# Designing a minibinder for a Pseudanabaena four helix bundle protein

The target is a four helix bundle protein from Pseudanabaena.

Target sequence: MSRDFITKYQELRVYQLAFEAAMSLRELEYELPEREKTLLAEPMLLAARLVFIHVAAAWHKRYAYRAFITGISEAAAQAAKAQSWIEFAVTCGYFDAEKGQEIYRQYDEIITALGRMSENASAWLVRGK

Starting minibinder: MSAEYRRQFVRVIELADELRKLDYRDDSEEAKRLRREYSEAMLWLSEQSSSFGDDYRAAIAARQ

Predicted complex (target, then binder):
Amino acid sequence: MSRDFITKYQELRVYQLAFEAAMSLRELEYELPEREKTLLAEPMLLAARLVFIHVAAAWHKRYAYRAFITGISEAAAQAAKAQSWIEFAVTCGYFDAEKGQEIYRQYDEIITALGRMSENASAWLVRGK
Amino acid sequence: MSAEYRRQFVRVIELADELRKLDYRDDSEEAKRLRREYSEAMLWLSEQSSSFGDDYRAAIAARQ
């Protein structure tokens, strides 16, 4: 019998944090000029969304240490990409600096949490046979 | 190791014991709250110490 106390990835706190950050960033999309849609807005929002998508996928890989670590690392990489796009948008004057910095900090917290989950992977693995 | 860390470690183990008793499909508001509290505690504890994962795994194994 499985000892999995979280029944679906939506119950993971780090998933919820990543989803909330992506929603906040989506609310800023229309501050970007139309000419930035393809090269800035789309990759920025994709990176933000791939954070919680990679968390969800990693949750389903918790039976294997390497697969879990790789998935968590991928989520962290997407969070860093989202941060880079936010920084670019703020530097271009598209985003209000305070709004951009708040979402940047949210991704910083997410990256820290993901790194700690990797360091403590044995707590997150579902079972050993 | 802080007193708060030790309290939360005990709490997450107690939450694990409560959750072990539930049907995995239990969607009651109490079940949802317990799972949320467990997930929050797991994340917070992992953020405090790089040894949490091993300590947690050992504690869970000992309670078989």
């Amino acid at each position: 019998m499985s000892r999995d106390f979280i029944t679906k990835y939506q119950e993971l706190r780090v998933y919820q944090l990543a989803f909330e950050a992506a929603m906040s960033l989506r609310e800023l999309e229309y501050e970007l000029p139309e000419r930035e849609k393809t090269l800035l807005a789309e990759p920025m929002l994709l990176a933000a969304r791939l954070v919680f998508i990679h968390v969800a996928a990693a949750w389903h890989k918790r039976y294997a240490y390497r697969a879990f670590i790789t998935g968590i690392s991928e989520a962290a990489a997407q969070a860093a990409k989202a941060q880079s796009w936010i920084e670019f948008a703020v530097t271009c004057g598209y985003f209000d600096a305070e709004k951009g910095q708040e979402i940047y900090r949210q991704y910083d917290e997410i990256i820290t949490a993901l790194g700690r989950m990797s360091e403590n992977a044995s707590a997150w693995l579902v079972r050993g046979k | 190791m802080s007193a708060e860390y030790r309290r939360q470690f005990v709490r997450v183990i107690e939450l694990a014991d409560e959750l072990r008793k539930l049907d995995y499909r239990d969607d009651s508001e109490e079940a949802k709250r317990l799972r949320r509290e467990y997930s929050e505690a797991m994340l917070w504890l992992s953020e405090q110490s790089s040894s949490f994962g091993d300590d947690y795994r050992a504690a869970i194994a000992a309670r078989q």

None of these binders has been made or assayed, so every structure and binding effect here is a prediction.

## Helix 2 and its target contacts

Trial 1, L43I, is predicted to impair binding. In the starting design, L43 on the binder's second helix lies against target R13, V14, A113, M117 and W124. With isoleucine, the model finds no reliable binding mode. Isoleucine is just as hydrophobic but branches next to the backbone, so shape or reach may be the difficulty. Leucine stays.

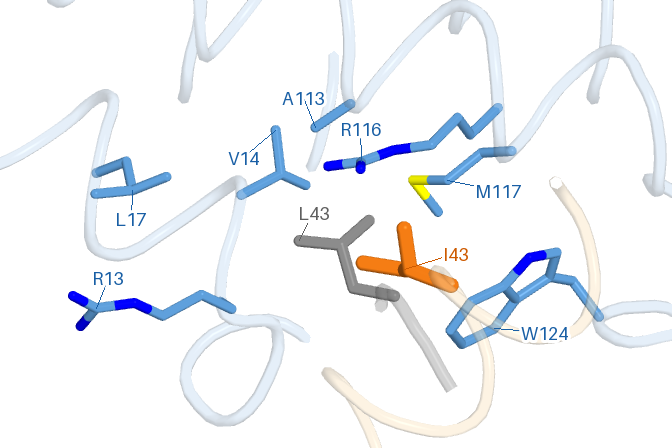
L43I near target R13, V14, A113, M117 and W124, with the old side chain in gray, the new one in orange and target residues in blue. Throughout, dashed lines are the polar contacts of just the one model drawn; some don't hold up in repeat predictions, and the text doesn't count them.

In trial 2, R35N ranks worse than the starting design. Binder R35 rests against target T7 and E11, whereas the asparagine variant cannot be placed with confidence. A short, neutral amide may fail to reach this surface, and it offers no positive charge near E11. Arginine is kept.

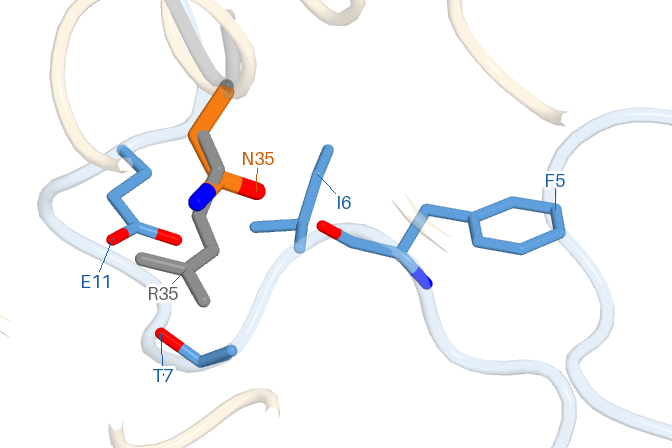
R35N laid onto the earlier design's pose, near target T7 and E11.

Trial 3 combines Y38H/E47L and is predicted to bind better. On helix 2, Y38 packs against target F5 and I6, which the smaller histidine only grazes. Leucine at 47 keeps glutamate's packing on target A113 and R116 and adds T112, but loses the backbone hydrogen bond to R116. Elsewhere, binder S46 gains target W124 and binder I60 gains F5, while R35 loses T7 and L43 loses W124. A nonpolar side chain plausibly suits the surface around A113, though neither substitution can be credited alone. Both carry forward.

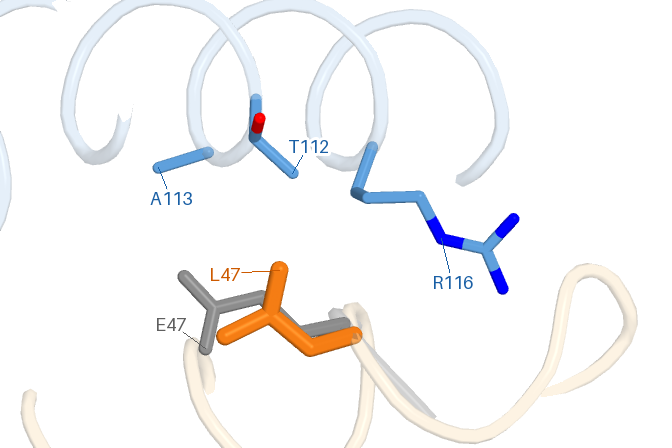
E47L beside target T112, A113 and R116.

With M42W, trial 4 is far less likely to bind, by the model. M42 on helix 2 fits against target A123 and W124, and tryptophan leaves the complex without a dependable pose. The likely reason is that a rigid double ring cannot adapt to a space filled by slender, flexible methionine. M42 remains.

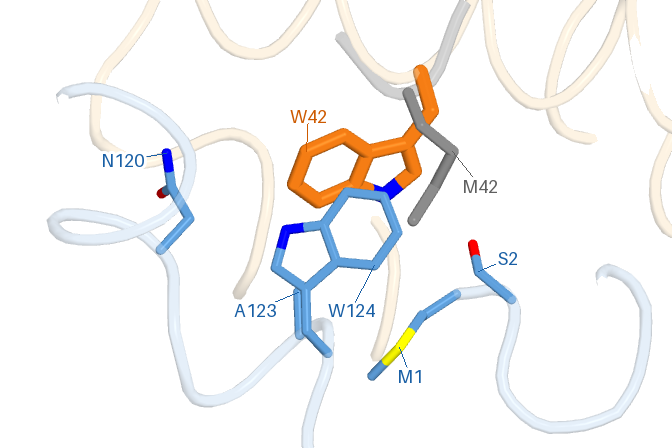
M42W near target N120, A123 and W124.

Trial 5, L47V, is predicted to be advantageous. Valine gives up leucine's contact with target T112, stays against A113 and R116, and recovers the backbone hydrogen bond to R116. A compact nonpolar group may let helix 2 settle into a better position for that bond. This becomes the best design so far.

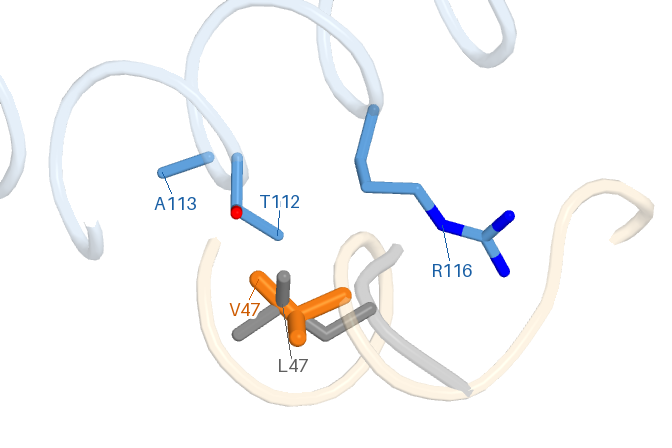
L47V beside target T112, A113 and R116.

## The two ends of the target chain and nearby helices

Trial 6 pairs R20K/R57S, which is predicted to be tolerated. Lysine on helix 1 lies against target F5 much as arginine does. On helix 3, R57 hydrogen bonds to the backbone of target S122 and L125, and serine keeps only the S122 bond. The L125 bond thus seems dispensable, at least in this pairing. Neither substitution is adopted.

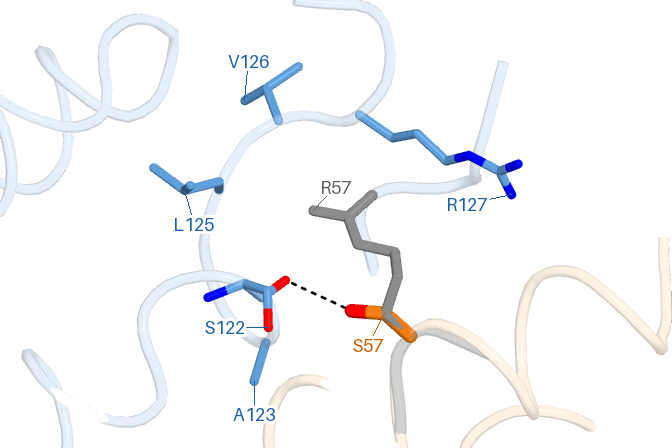
R57S near target S122, A123 and L125.

R57M, in trial 7, ranks far worse than the best design so far. Methionine packs against target S122 and A123 but cannot donate arginine's hydrogen bonds to the target backbone. Binder R20 and I60 also lose contact with target F5. Set beside the serine variant, this suggests that position 57 needs a hydrogen bond donor more than a long side chain. R57 stays.

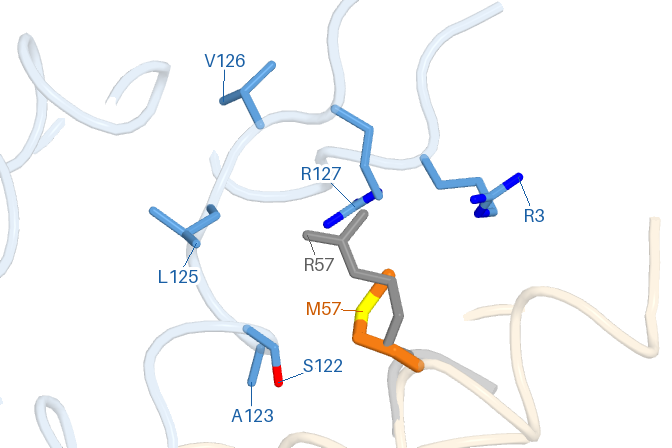
R57M near target S122, A123 and L125.

Trial 8, Q64A, leaves predicted binding about the same. The binder's terminal glutamine only brushes target M1, and alanine makes no lasting contact. Binder R57 gains packing against target S122, while I60 loses F5. Position 64 appears to contribute little, and the substitution is set aside.

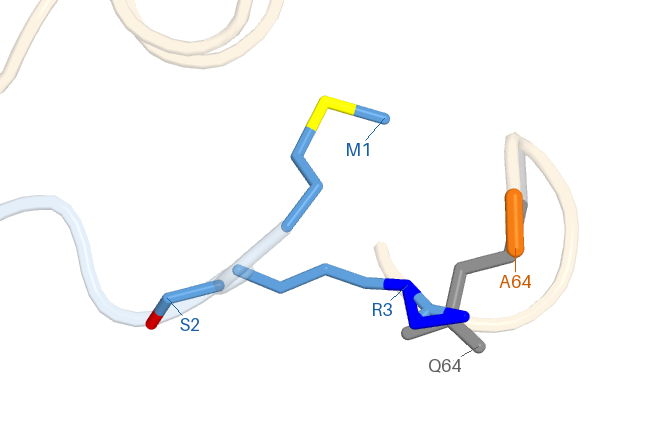
Q64A near target M1, S2 and R3.

In trial 9, V47E/S50D is predicted to be very damaging. Binder V47 contacts target A113 and R116, and S50, in the loop after helix 2, touches target E119. The variant has no convincing pose. Aspartate could be repelled by E119, and glutamate removes the nonpolar group facing A113, but the two effects cannot be separated. Both substitutions are dropped.

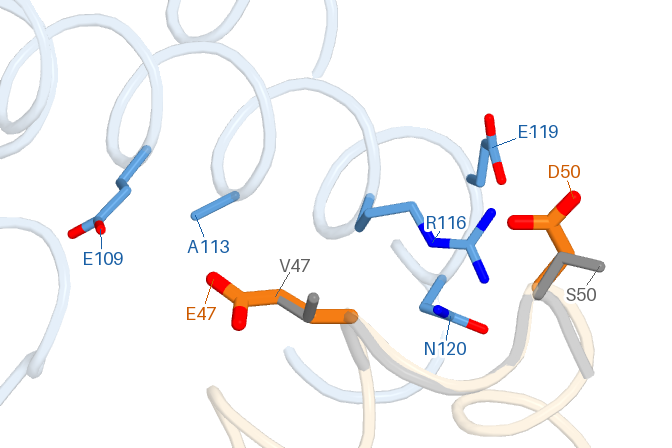
V47E/S50D laid onto the earlier design's pose, near target A113, R116 and E119.

Trial 10 introduces G53L and is predicted to bind far worse. Near the start of helix 3, G53 hydrogen bonds through its backbone to target N120 and S122. With leucine, the model cannot settle on an arrangement. Having no side chain probably lets glycine come close enough for these bonds, an approach that leucine would obstruct. Glycine is retained.

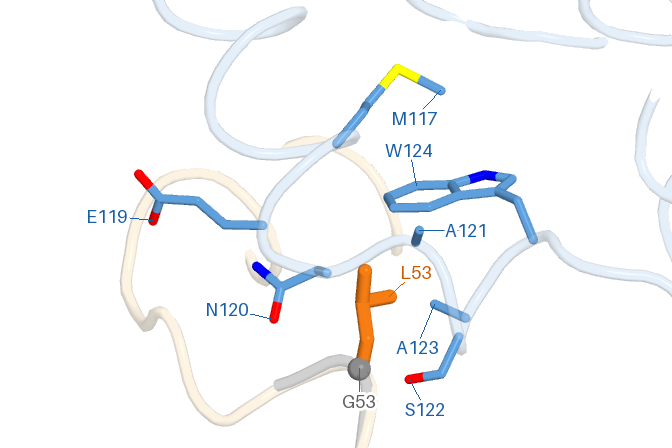
G53L laid onto the earlier design's pose, near target N120, S122 and A123.

R57N ranks about level with the best design so far in trial 11. Asparagine loses arginine's bond to target L125 but keeps the one to the S122 backbone, and also packs against S122 and bonds to its side chain. Binder D54 loses its backbone bond to S122, and I60 leaves target F5. As with serine, a polar donor seems to be enough here. The design keeps R57.

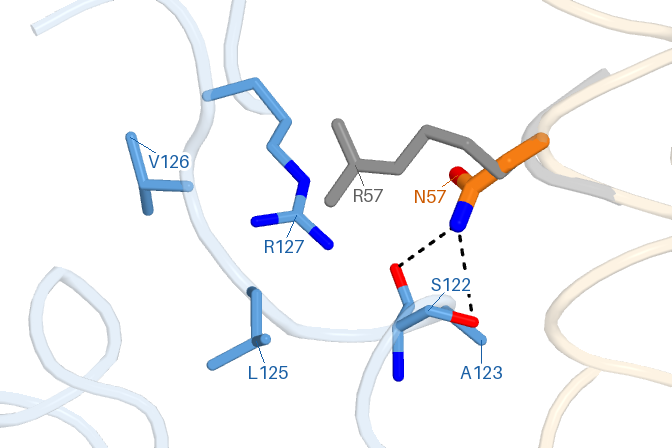
R57N beside target S122, A123 and L125.

Trial 12, Y24F/V47E, is predicted to impair binding severely. Y24, in the loop after helix 1, has only a glancing contact with target T7, while V47 sits against A113 and R116. No trustworthy pose emerges for the variant. V47E is shared with trial 9, which casts suspicion on it, but it is not isolated, and the starting design does bind in the model with glutamate there. Losing the tyrosine hydroxyl may also matter. Neither substitution is kept.

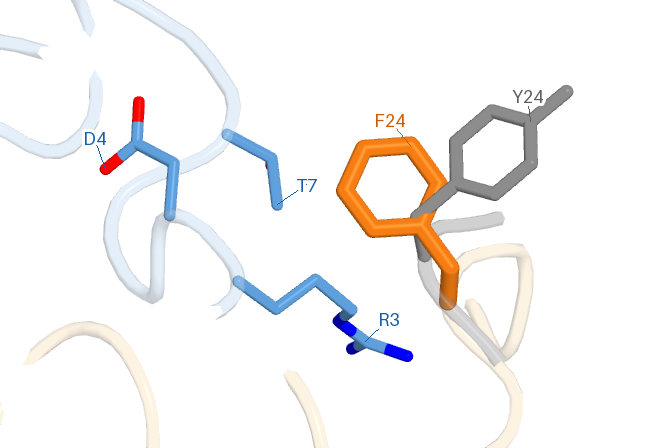
Y24F laid onto the earlier design's pose, near target R3, D4 and T7.

## The target surface around V14 and A113

In trial 13, L43Y is predicted to improve binding. Leucine packs against target R13, V14, A113 and M117. Tyrosine trades M117 for L17, keeps the others, and hydrogen bonds to target E109. Its ring appears to cover the nonpolar patch while carrying a hydroxyl out to an acidic partner, a reach that leucine and isoleucine both lack.

Binder R57 also gains a bond to the backbone of target A123. The design comes out ahead even though binder S39 and E40 lose their contacts with target R13, and S46 loses its packing on N120. Y43 joins the best design so far.

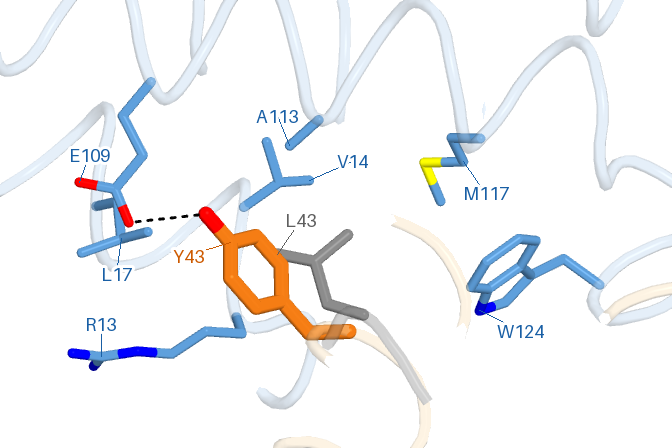
L43Y among target R13, V14, L17, E109 and A113.

## The target's N-terminal segment and W124

Trial 14 combines R20I/M42R and is much less likely to bind, by the model. In the best design so far, R20 packs on target F5 and makes a backbone hydrogen bond to target R3, while M42 lies against A123 and W124. The variant's placement is uncertain. A charge at 42 may suit those nonpolar neighbors poorly, though this trial cannot divide the blame. The pair is discarded.

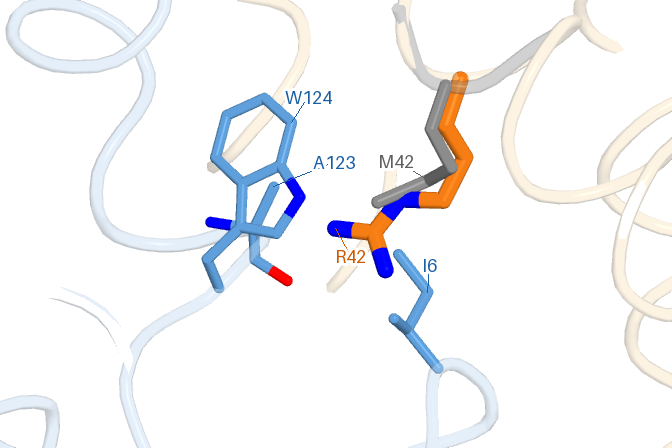
M42R laid onto the earlier design's pose, near target I6, A123 and W124.

R20A, in trial 15, is predicted to be tolerated. Alanine still touches target F5, although the backbone hydrogen bonds from binder positions 20 and 22 to target R3 disappear. Neither those bonds nor arginine's length and charge seem essential. With no clear gain, R20 stays.

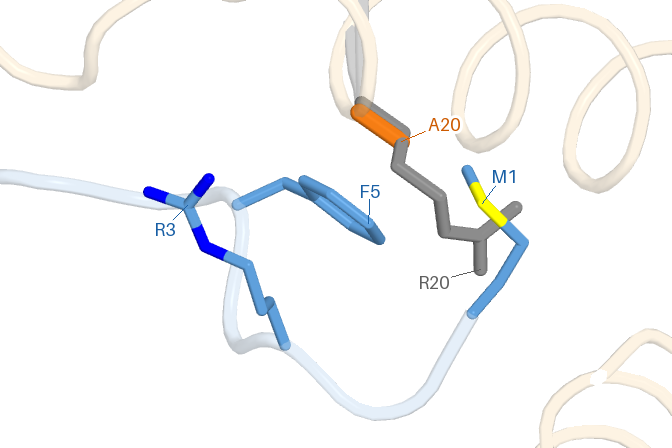
R20A near target M1, R3 and F5.

Trial 16 takes R20I alone, and it ranks worse. Isoleucine keeps the contact with target F5 but loses the bond to R3, and binder Y43 loses target V14. Alanine gives up the R3 bond without penalty, so a better explanation may be that branched bulk shifts the binder. The milder outcome than in trial 14 suggests that M42R adds to the damage there. Isoleucine is not adopted.

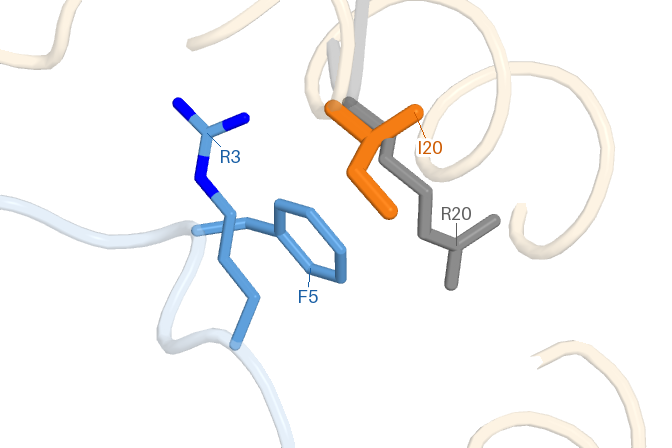
R20I beside target R3 and F5.

In trial 17, S39I is predicted to bind worse. S39 on helix 2 hydrogen bonds to the backbone of target E11. Isoleucine replaces that bond with packing against target T7, E11, L12, W59 and W124, and binder R35 gains target I6. However, binder A16 and R20 lose F5, and Y43 loses L17. The larger group seems to gain local contact at the cost of a hydrogen bond and the fit elsewhere. Serine remains.

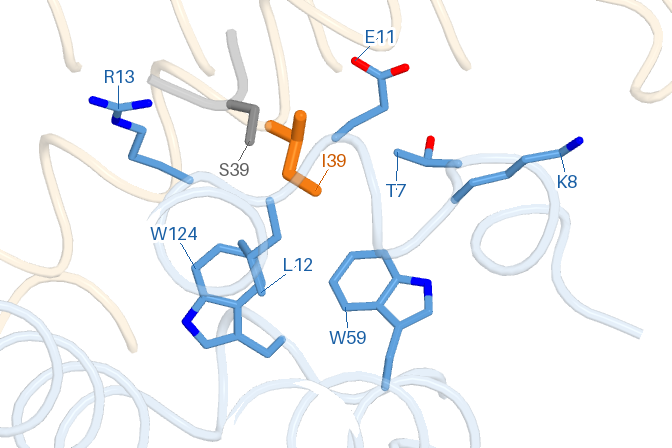
S39I among target T7, E11, L12, W59 and W124.

Trial 18, R20F, is predicted to be strongly damaging. Phenylalanine packs against target M1, R3 and F5, but the backbone bond to R3 is gone and binder Y43 again loses target V14. The contacts alone do not explain so large a drop. Rigid bulk may disturb a position that accepts small alanine and flexible arginine or lysine. R20 is kept.

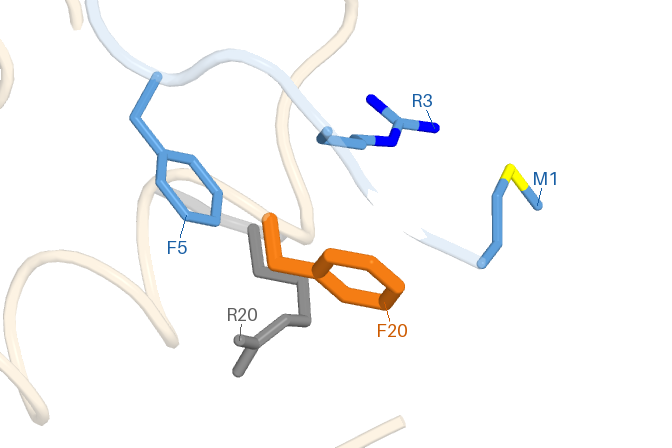
R20F near target M1, R3 and F5.

## What this target wants from a binder

The best design overall comes from trial 13 and carries Y38H/L43Y/E47V relative to the start. It is predicted to bind far better than the starting design, with a confidently modelled interface.

Final minibinder: MSAEYRRQFVRVIELADELRKLDYRDDSEEAKRLRREHSEAMYWLSVQSSSFGDDYRAAIAARQ

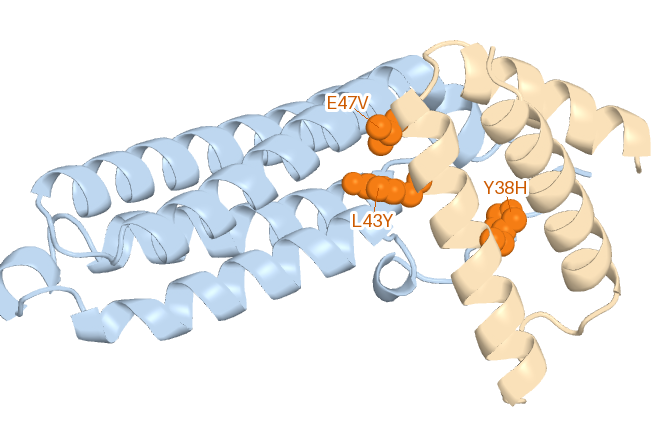
The whole final complex, with the target in pale blue, the binder in pale orange and side chains that differ from the start as orange spheres.

On helix 2, the predictions favor tyrosine at 43, spanning target R13, V14, L17 and A113 and bonding to E109. They also favor compact, nonpolar valine at 47 against target A113, flexible methionine at 42 against A123 and W124, and small, polar serine at 39 for the E11 backbone. Arginine is preferred to asparagine at 35.

Target N120 and S122 anchor a hydrogen bond network involving binder S46, S49, F52, G53 and D54. Here the predictions favor glycine at 53 and a hydrogen bond donor at 57, which need not be charged.

Target F5 is surrounded by binder A16, L19, R20, H38 and I60. Position 20 does best with a small or flexible side chain, while histidine at 38 is supported only as part of a pair.

The predictions argue against isoleucine at 20, 39 or 43, large rings at 20 or 42, leucine at 53 and methionine at 57. Charge at 42 and acids at 47 or 50 are also suspect, though that evidence comes from combined substitutions. Extra nonpolar contact is not enough for this target when it displaces hydrogen bonds or loosens the fit elsewhere.